Engineer: The target is an N-acetyltransferase domain-containing protein, or possibly one domain of it: MAVEVKDVPGAKRYEARVDGEAEVAGFADYLRTAELIAFLHTEVSPAYEGRGVGSALARASLDEARAAGLRVLPTCPFYAGWIARHPEYQDLLYQSRSKVSD

The starting design is an 88-residue minibinder: QNLDIFLDLYERAKKSGDPEEIGIAIAAIIGFALNSPEKKIKKLRKRARRALKRLKEMASYIESIPFLKERFEEESKKAQERLEKILQ

Predicted structure:
Amino acid sequence: MAVEVKDVPGAKRYEARVDGEAEVAGFADYLRTAELIAFLHTEVSPAYEGRGVGSALARASLDEARAAGLRVLPTCPFYAGWIARHPEYQDLLYQSRSKVSD
Amino acid sequence: QNLDIFLDLYERAKKSGDPEEIGIAIAAIIGFALNSPEKKIKKLRKRARRALKRLKEMASYIESIPFLKERFEEESKKAQERLEKILQ
């Protein structure tokens, strides 16, 4: 009952698989530069809902972004919501260099 | 606000010419255009018009690069149409 997440740069997405199965259980599409990664669209196959696939995608991809020194732009609603609920990843969010007055 | 950040990303991306940077900036602007309430867009009218101009400027560039076309062509058109309606 393990979710394995791999970066697939040729497809510009992270892919998740359950228990070593060949079927992709979910994916997170991205665009990535030297400084930024933007998560565009996230999809979990209906057959794999409720198995933690979306969380595994987010956790693995954001851990890798941190290790690579990337800032994160969560343009897809799944990543935006997930990061809002997981404060330990909020420091990765891309921000303006302007001072914050509010 | 967030729209100022997205417009800044666009200007940086245009300067660099990197298709991935351009894609990121375009995705952010499309997200604003499609997901923001009309009231918010009207409150930010000047910036929203700049966003619309940027989407129009990049239309042929999006079509010329396969991964940008695949991901953004339809969404960019929808975003432009929505902004045009709201900002009349």

How does it sit?

Analyst: Every structure and binding outcome here is predicted, not measured. On binder helix 1, Ile5 and Leu9 rest against target Tyr94, while Arg12 hydrogen-bonds to it and forms a salt bridge with target Glu35. On helix 2, Glu20 pairs with target Lys12, and Ile24 nestles among target Leu31, Leu36 and Ala38. Helix 4 lays Phe67, Arg71 and Phe72 across the patch around target Leu31 and Leu40.

Engineer: Binder Arg71 hydrogen-bonds to the target's Lys12 backbone and touches its Asp29 and Leu40. Does Arg71Trp weaken or strengthen binding?

Analyst: Neither; predicted binding is about steady. Tryptophan lies against target Leu40 and His41, perhaps offsetting the lost hydrogen bond with ring contact. The starting sequence remains the working design.

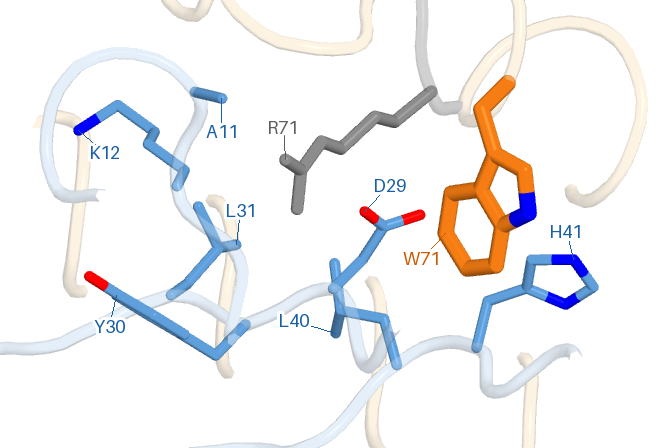
Arg71Trp, with the old side chain gray, the new one orange, and target residues including Lys12, Leu40 and His41 blue. Each close-up shows one of several predicted models, with close polar atoms joined by dashes; only those that persist from model to model count as bonds in the text.

Engineer: Binder Gly31, on helix 2, has no stable target contact. Does the Gly31Ala variant weaken or strengthen the association?

Analyst: It strengthens it in the prediction. Alanine meets target Thr75, and binder Asp8 gains a hydrogen bond to target Tyr94. The methyl group may fill a small gap and steady the helix. The edit is kept.

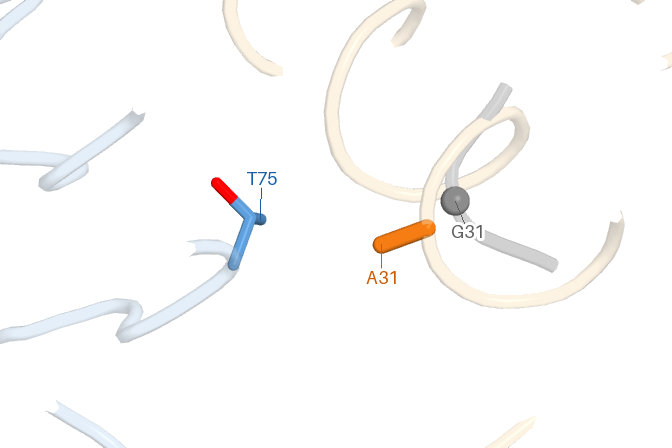
Gly31Ala beside target Thr75.

Engineer: Binder Asn35, on helix 2, grazes target Thr75 and Pro77; Lys46, on helix 3, has no regular partner. I'm worried Asn35Gln with Lys46Arg might wreck binding. Should I be?

Analyst: No, the pair is predicted to enhance it. Glutamine hydrogen-bonds to the target's Thr75 backbone and leans on its Pro77, while binder Arg46 stays unengaged. Glutamine's extra reach is a plausible reason, though this variant cannot separate the edits. Both carry forward.

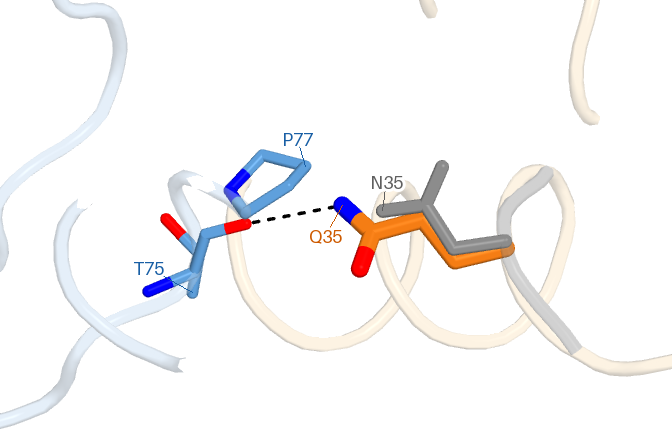
Asn35Gln with target Thr75 and Pro77.

Engineer: Binder Arg71 now touches only target Leu40, and Lys85, also on helix 4, makes no lasting contact. Should I expect Arg71Tyr with Lys85Arg to boost binding?

Analyst: No, expect a decline, so neither stays. Tyrosine reaches target Asp29, Leu31 and Leu40, and binder Arg85 finds no partner. Despite gains elsewhere, binder Asp8 loses its bond to target Tyr94, which may outweigh the added contact.

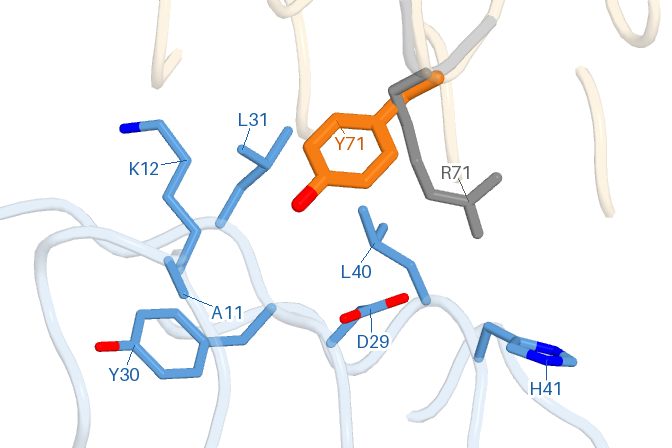
Arg71Tyr among target Asp29, Leu31 and Leu40.

Engineer: Binder Glu11, on helix 1, has no settled target contact. Does Glu11Lys weaken or strengthen binding?

Analyst: Neither; modelled binding is about level. Lysine is equally unengaged, probably explaining why the charge reversal is tolerated. The working design stands.

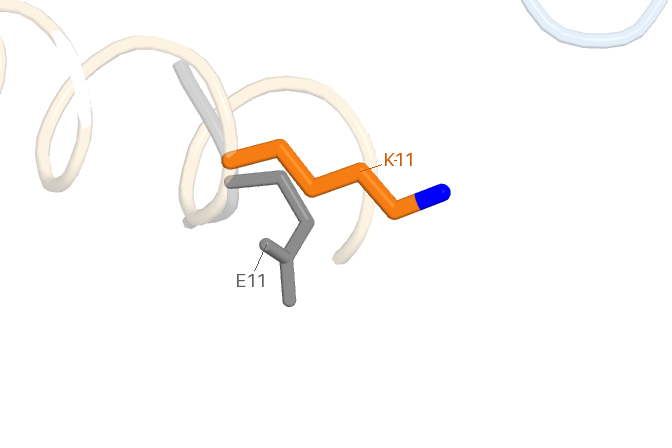
Glu11Lys, with no target residue near enough to draw.

Engineer: Binder Ala28, on helix 2, brushes target Leu73 and Thr75; Lys43, on helix 3, lacks a stable contact. Does Ala28Gly with Lys43Arg weaken or strengthen the association?

Analyst: It is predicted to weaken it, and both are dropped. Glycine brushes only target Thr75, and the arginine has no partner. Contacts appear elsewhere, but binder Asp8, Glu21 and Ala31 lose theirs. Glycine's flexibility may unsettle helix 2.

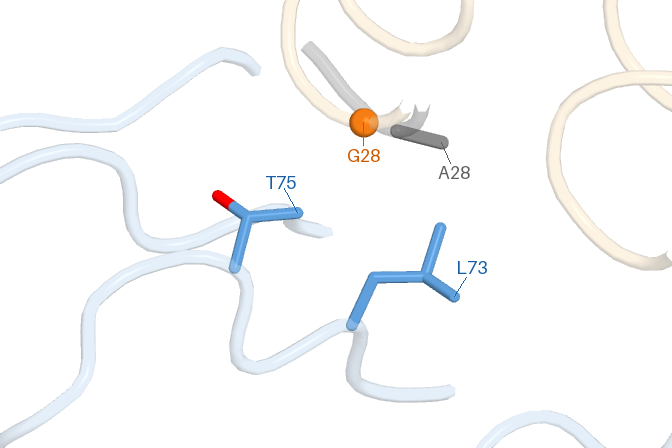
Ala28Gly near target Leu73 and Thr75.

Engineer: Binder Glu20 pairs with target Lys12, and binder Ala31 meets target Thr75. Should I worry about Glu20Asp with Ala31Leu?

Analyst: Yes, binding is predicted to worsen greatly. Aspartate loses the salt bridge and merely skims target Arg32 and Thr33. Leucine meets target Leu40 as the binder shifts, and binder Gln35 and Asp8 lose their hydrogen bonds. Aspartate may be too short, leucine too bulky, or both. Neither is kept.

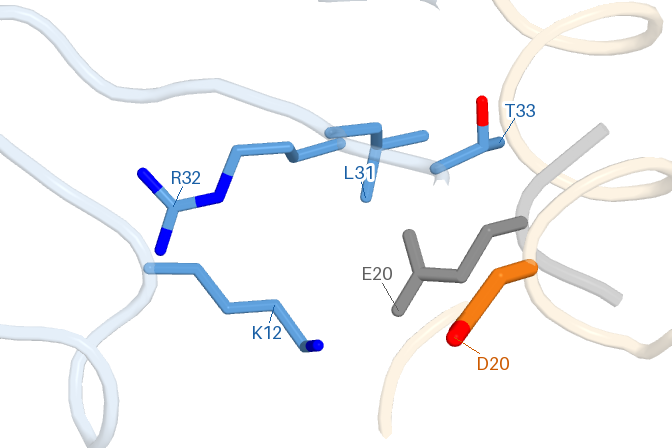
Glu20Asp with target Lys12, Arg32 and Thr33.

Engineer: Binder Leu68, on helix 4, doesn't consistently touch the target. Should I expect Leu68Tyr to boost binding?

Analyst: No, expect a decline. Tyrosine reaches target Leu31, but binder Asp8 lets go of target Tyr94. The larger ring may disturb how the helices sit together. Leucine stays.

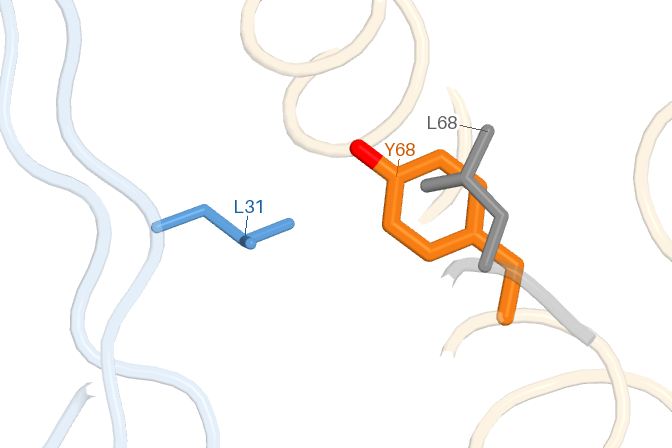
Leu68Tyr beside target Leu31.

Engineer: Binder Arg12 pairs with target Glu35, close to the target's similarly positive Arg97; Met58, on helix 3, has no firm contact. Does Arg12Lys with Met58Leu weaken or strengthen binding?

Analyst: Neither; computed binding is much the same. Lysine preserves the salt bridge and leucine stays unengaged, suggesting either positive side chain serves at position 12. The working design is unchanged.

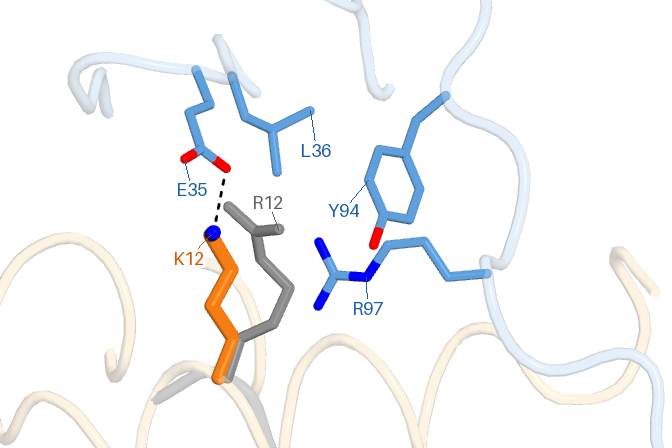
Arg12Lys with target Glu35, Tyr94 and Arg97.

Engineer: Binder Gln35 holds the target's Thr75 backbone and touches its Pro77; Glu75, on helix 4, has no regular partner. Does Gln35Asn with Glu75Lys weaken or strengthen the association?

Analyst: It weakens it in the prediction. Asparagine only grazes target Thr75, lysine skims target Leu40, and binder Asp8 loses its hydrogen bond. Asparagine probably falls short of the backbone, though the lysine could contribute. Both are discarded.

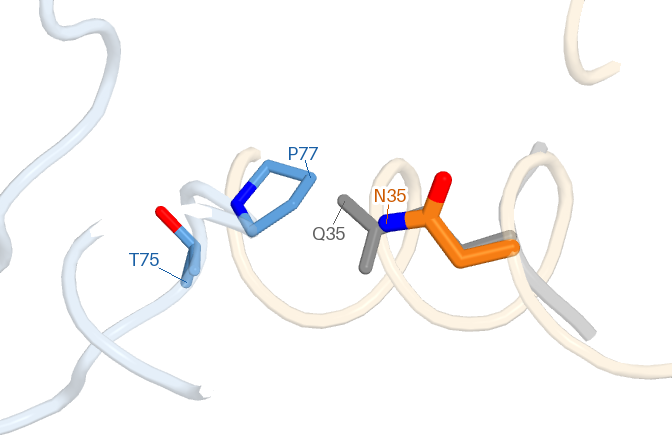
Gln35Asn near target Thr75 and Pro77.

Engineer: Given those same glutamine contacts, I'm worried Gln35Val alone might wreck binding. Should I be?

Analyst: Yes, binding is predicted to worsen. Valine makes no lasting target contact. It is short and its side chain cannot hydrogen-bond, which suggests reach and polarity matter here. Glutamine stays.

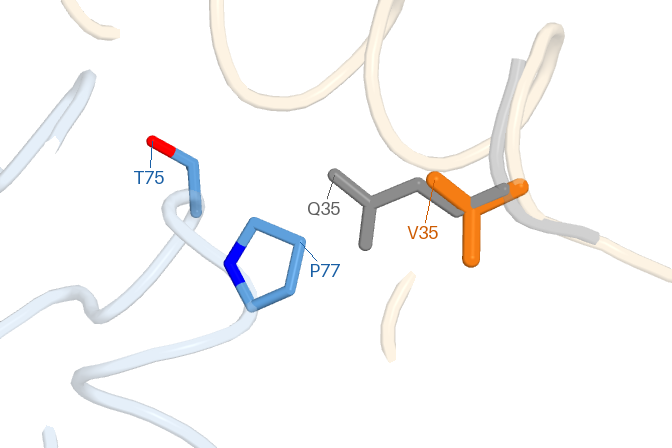
Gln35Val with target Thr75 and Pro77.

Engineer: Binder Glu20 pairs with target Lys12, and binder Arg71 rests on target Leu40. Should I expect Glu20Lys with Arg71Lys to boost binding?

Analyst: No, expect a steep decline. Binder Lys20 puts a positive charge beside target Lys12, and binder Lys71 loses contact. Repulsion replacing attraction is a likely cause, although neither edit is isolated. Neither carries forward.

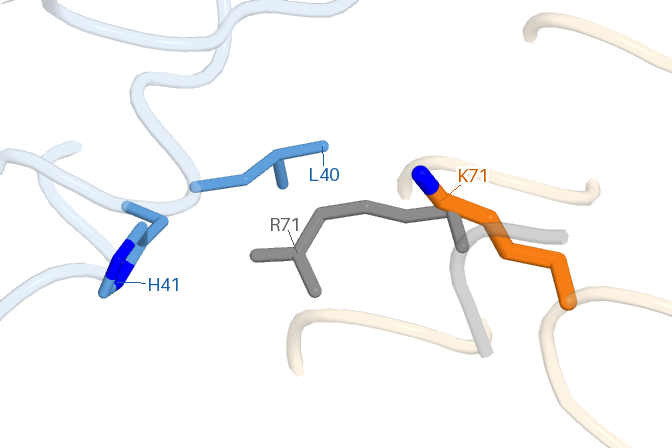
Arg71Lys near target Leu40 and His41.

Engineer: Binder Ile24 sits among target Leu31, Leu36 and Ala38, while binder Gln35 engages target Thr75 and Pro77. Does Ile24Met with Gln35Phe weaken or strengthen the association?

Analyst: It is predicted to weaken it severely, so both are dropped. The binder cannot be placed reliably, leaving its contacts unknown. Methionine may fit the hydrophobic patch poorly, and phenylalanine cannot supply glutamine's hydrogen bond.

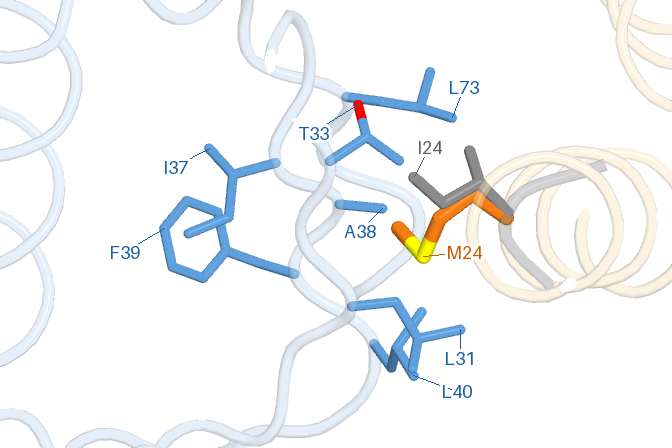
Ile24Met laid onto the earlier design's pose, with target Leu31, Ala38 and Leu40.

Engineer: Binder Glu21, on helix 2, lies against target Thr33; Lys40, on helix 3, has no stable contact. Should I worry about Glu21Asp with Lys40Leu?

Analyst: Yes, predicted binding is far worse. Aspartate hardly reaches target Thr33, the new leucine finds no partner, and binder Asp8 loses its hydrogen bond. These modest changes don't fully explain so large a fall. The working design stands.

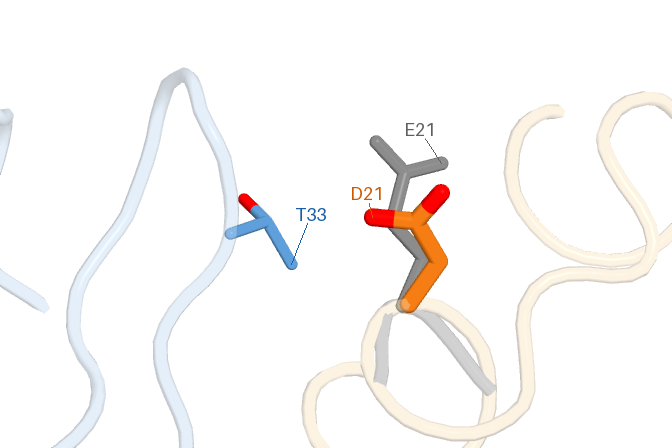
Glu21Asp beside target Thr33.

Engineer: Binder Arg47, on helix 3, just brushes target Val100. Should I expect Arg47Asp to boost binding?

Analyst: No, expect a decline. Aspartate holds no target contact, and its negative charge may be unwelcome near target Asp102. Arginine stays.

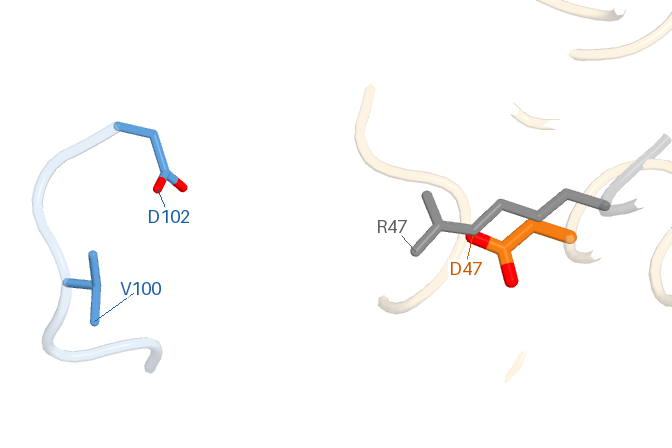
Arg47Asp with target Val100 and Asp102.

Engineer: Binder Asp18, in a loop, lightly touches target Thr33. Does Asp18Asn weaken or strengthen binding?

Analyst: Neither; predicted binding hardly moves. Asparagine loses that faint contact, which presumably contributes little. The edit is not adopted.

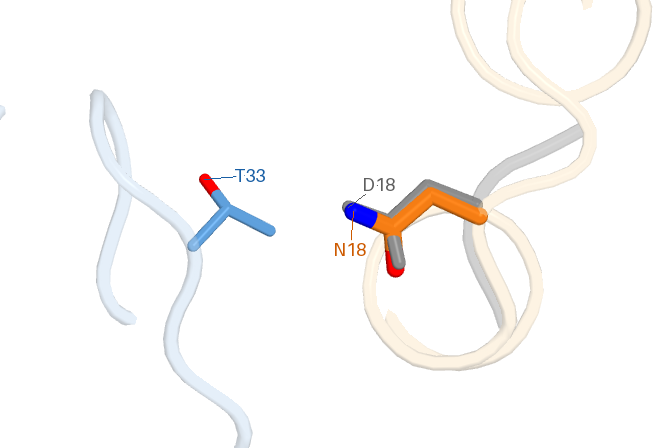
Asp18Asn near target Thr33.

Engineer: Binder Leu7, on helix 1, and Lys53, on helix 3, both lack stable target contacts. Does Leu7Phe with Lys53Arg weaken or strengthen the association?

Analyst: It strengthens it in the prediction, and both are kept. Phenylalanine reaches target Val100, binder Arg53 stays unengaged, and binder Arg47 gains a salt bridge with target Asp102. The ring may help settle the end of the target chain, though it cannot take sole credit.

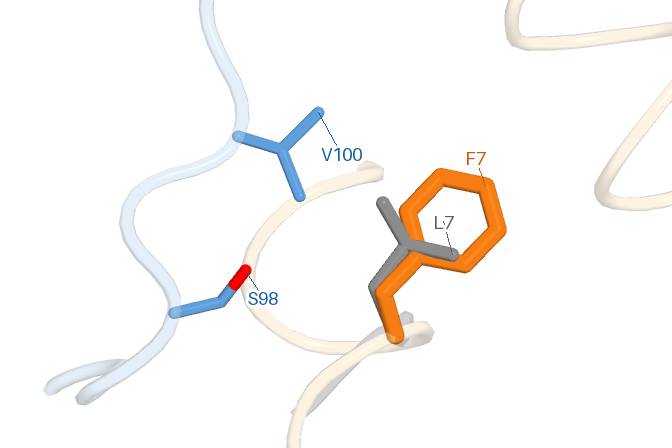
Leu7Phe with target Ser98 and Val100.

Engineer: Which design comes out best overall?

Analyst: The one carrying Leu7Phe, Gly31Ala, Asn35Gln, Lys46Arg and Lys53Arg: QNLDIFFDLYERAKKSGDPEEIGIAIAAIIAFALQSPEKKIKKLRRRARRALRRLKEMASYIESIPFLKERFEEESKKAQERLEKILQ

Its predicted binding is far better than the starting design's, with a confidently modelled interface.

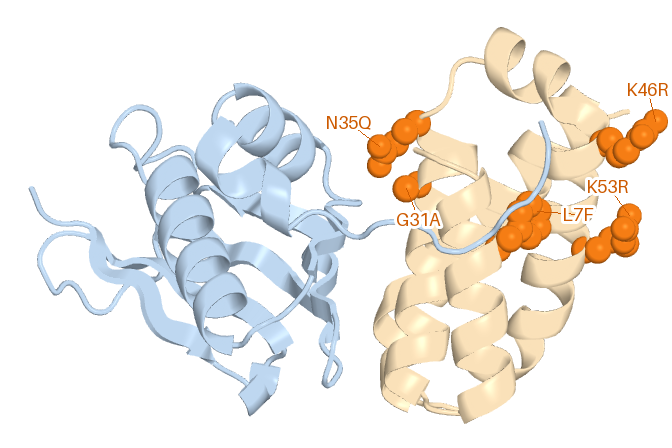
The final complex, with the target pale blue, the binder pale orange, and side chains that differ from the start as orange spheres.

Engineer: So what does this target want from a binder?

Analyst: The predictions favor hydrophobic cover for target Leu31 and its neighbours from binder Ile24, Phe67 and Phe72, and for target Tyr94 from binder Ile5 and Leu9, though that rests mainly on modelled contacts. They favor a small alanine at binder position 31 and a glutamine at 35, long enough to hydrogen-bond to the target's Thr75 backbone. An aromatic ring at binder position 7 appears to suit target Val100.

Around these, they favor complementary charges: binder Glu20 for target Lys12, arginine or lysine at binder position 12 for target Glu35, and binder Arg47 for target Asp102.

They disfavor valine at binder position 35, aspartate at 47 and tyrosine at 68. Paired edits also caution against shortening binder Glu20 or Glu21, reversing the charge at 20, or placing glycine at 28 or bulk at 31. Added contact alone is no assurance, since several variants with weaker predicted binding gain some while losing the hydrogen bond from binder Asp8 to target Tyr94.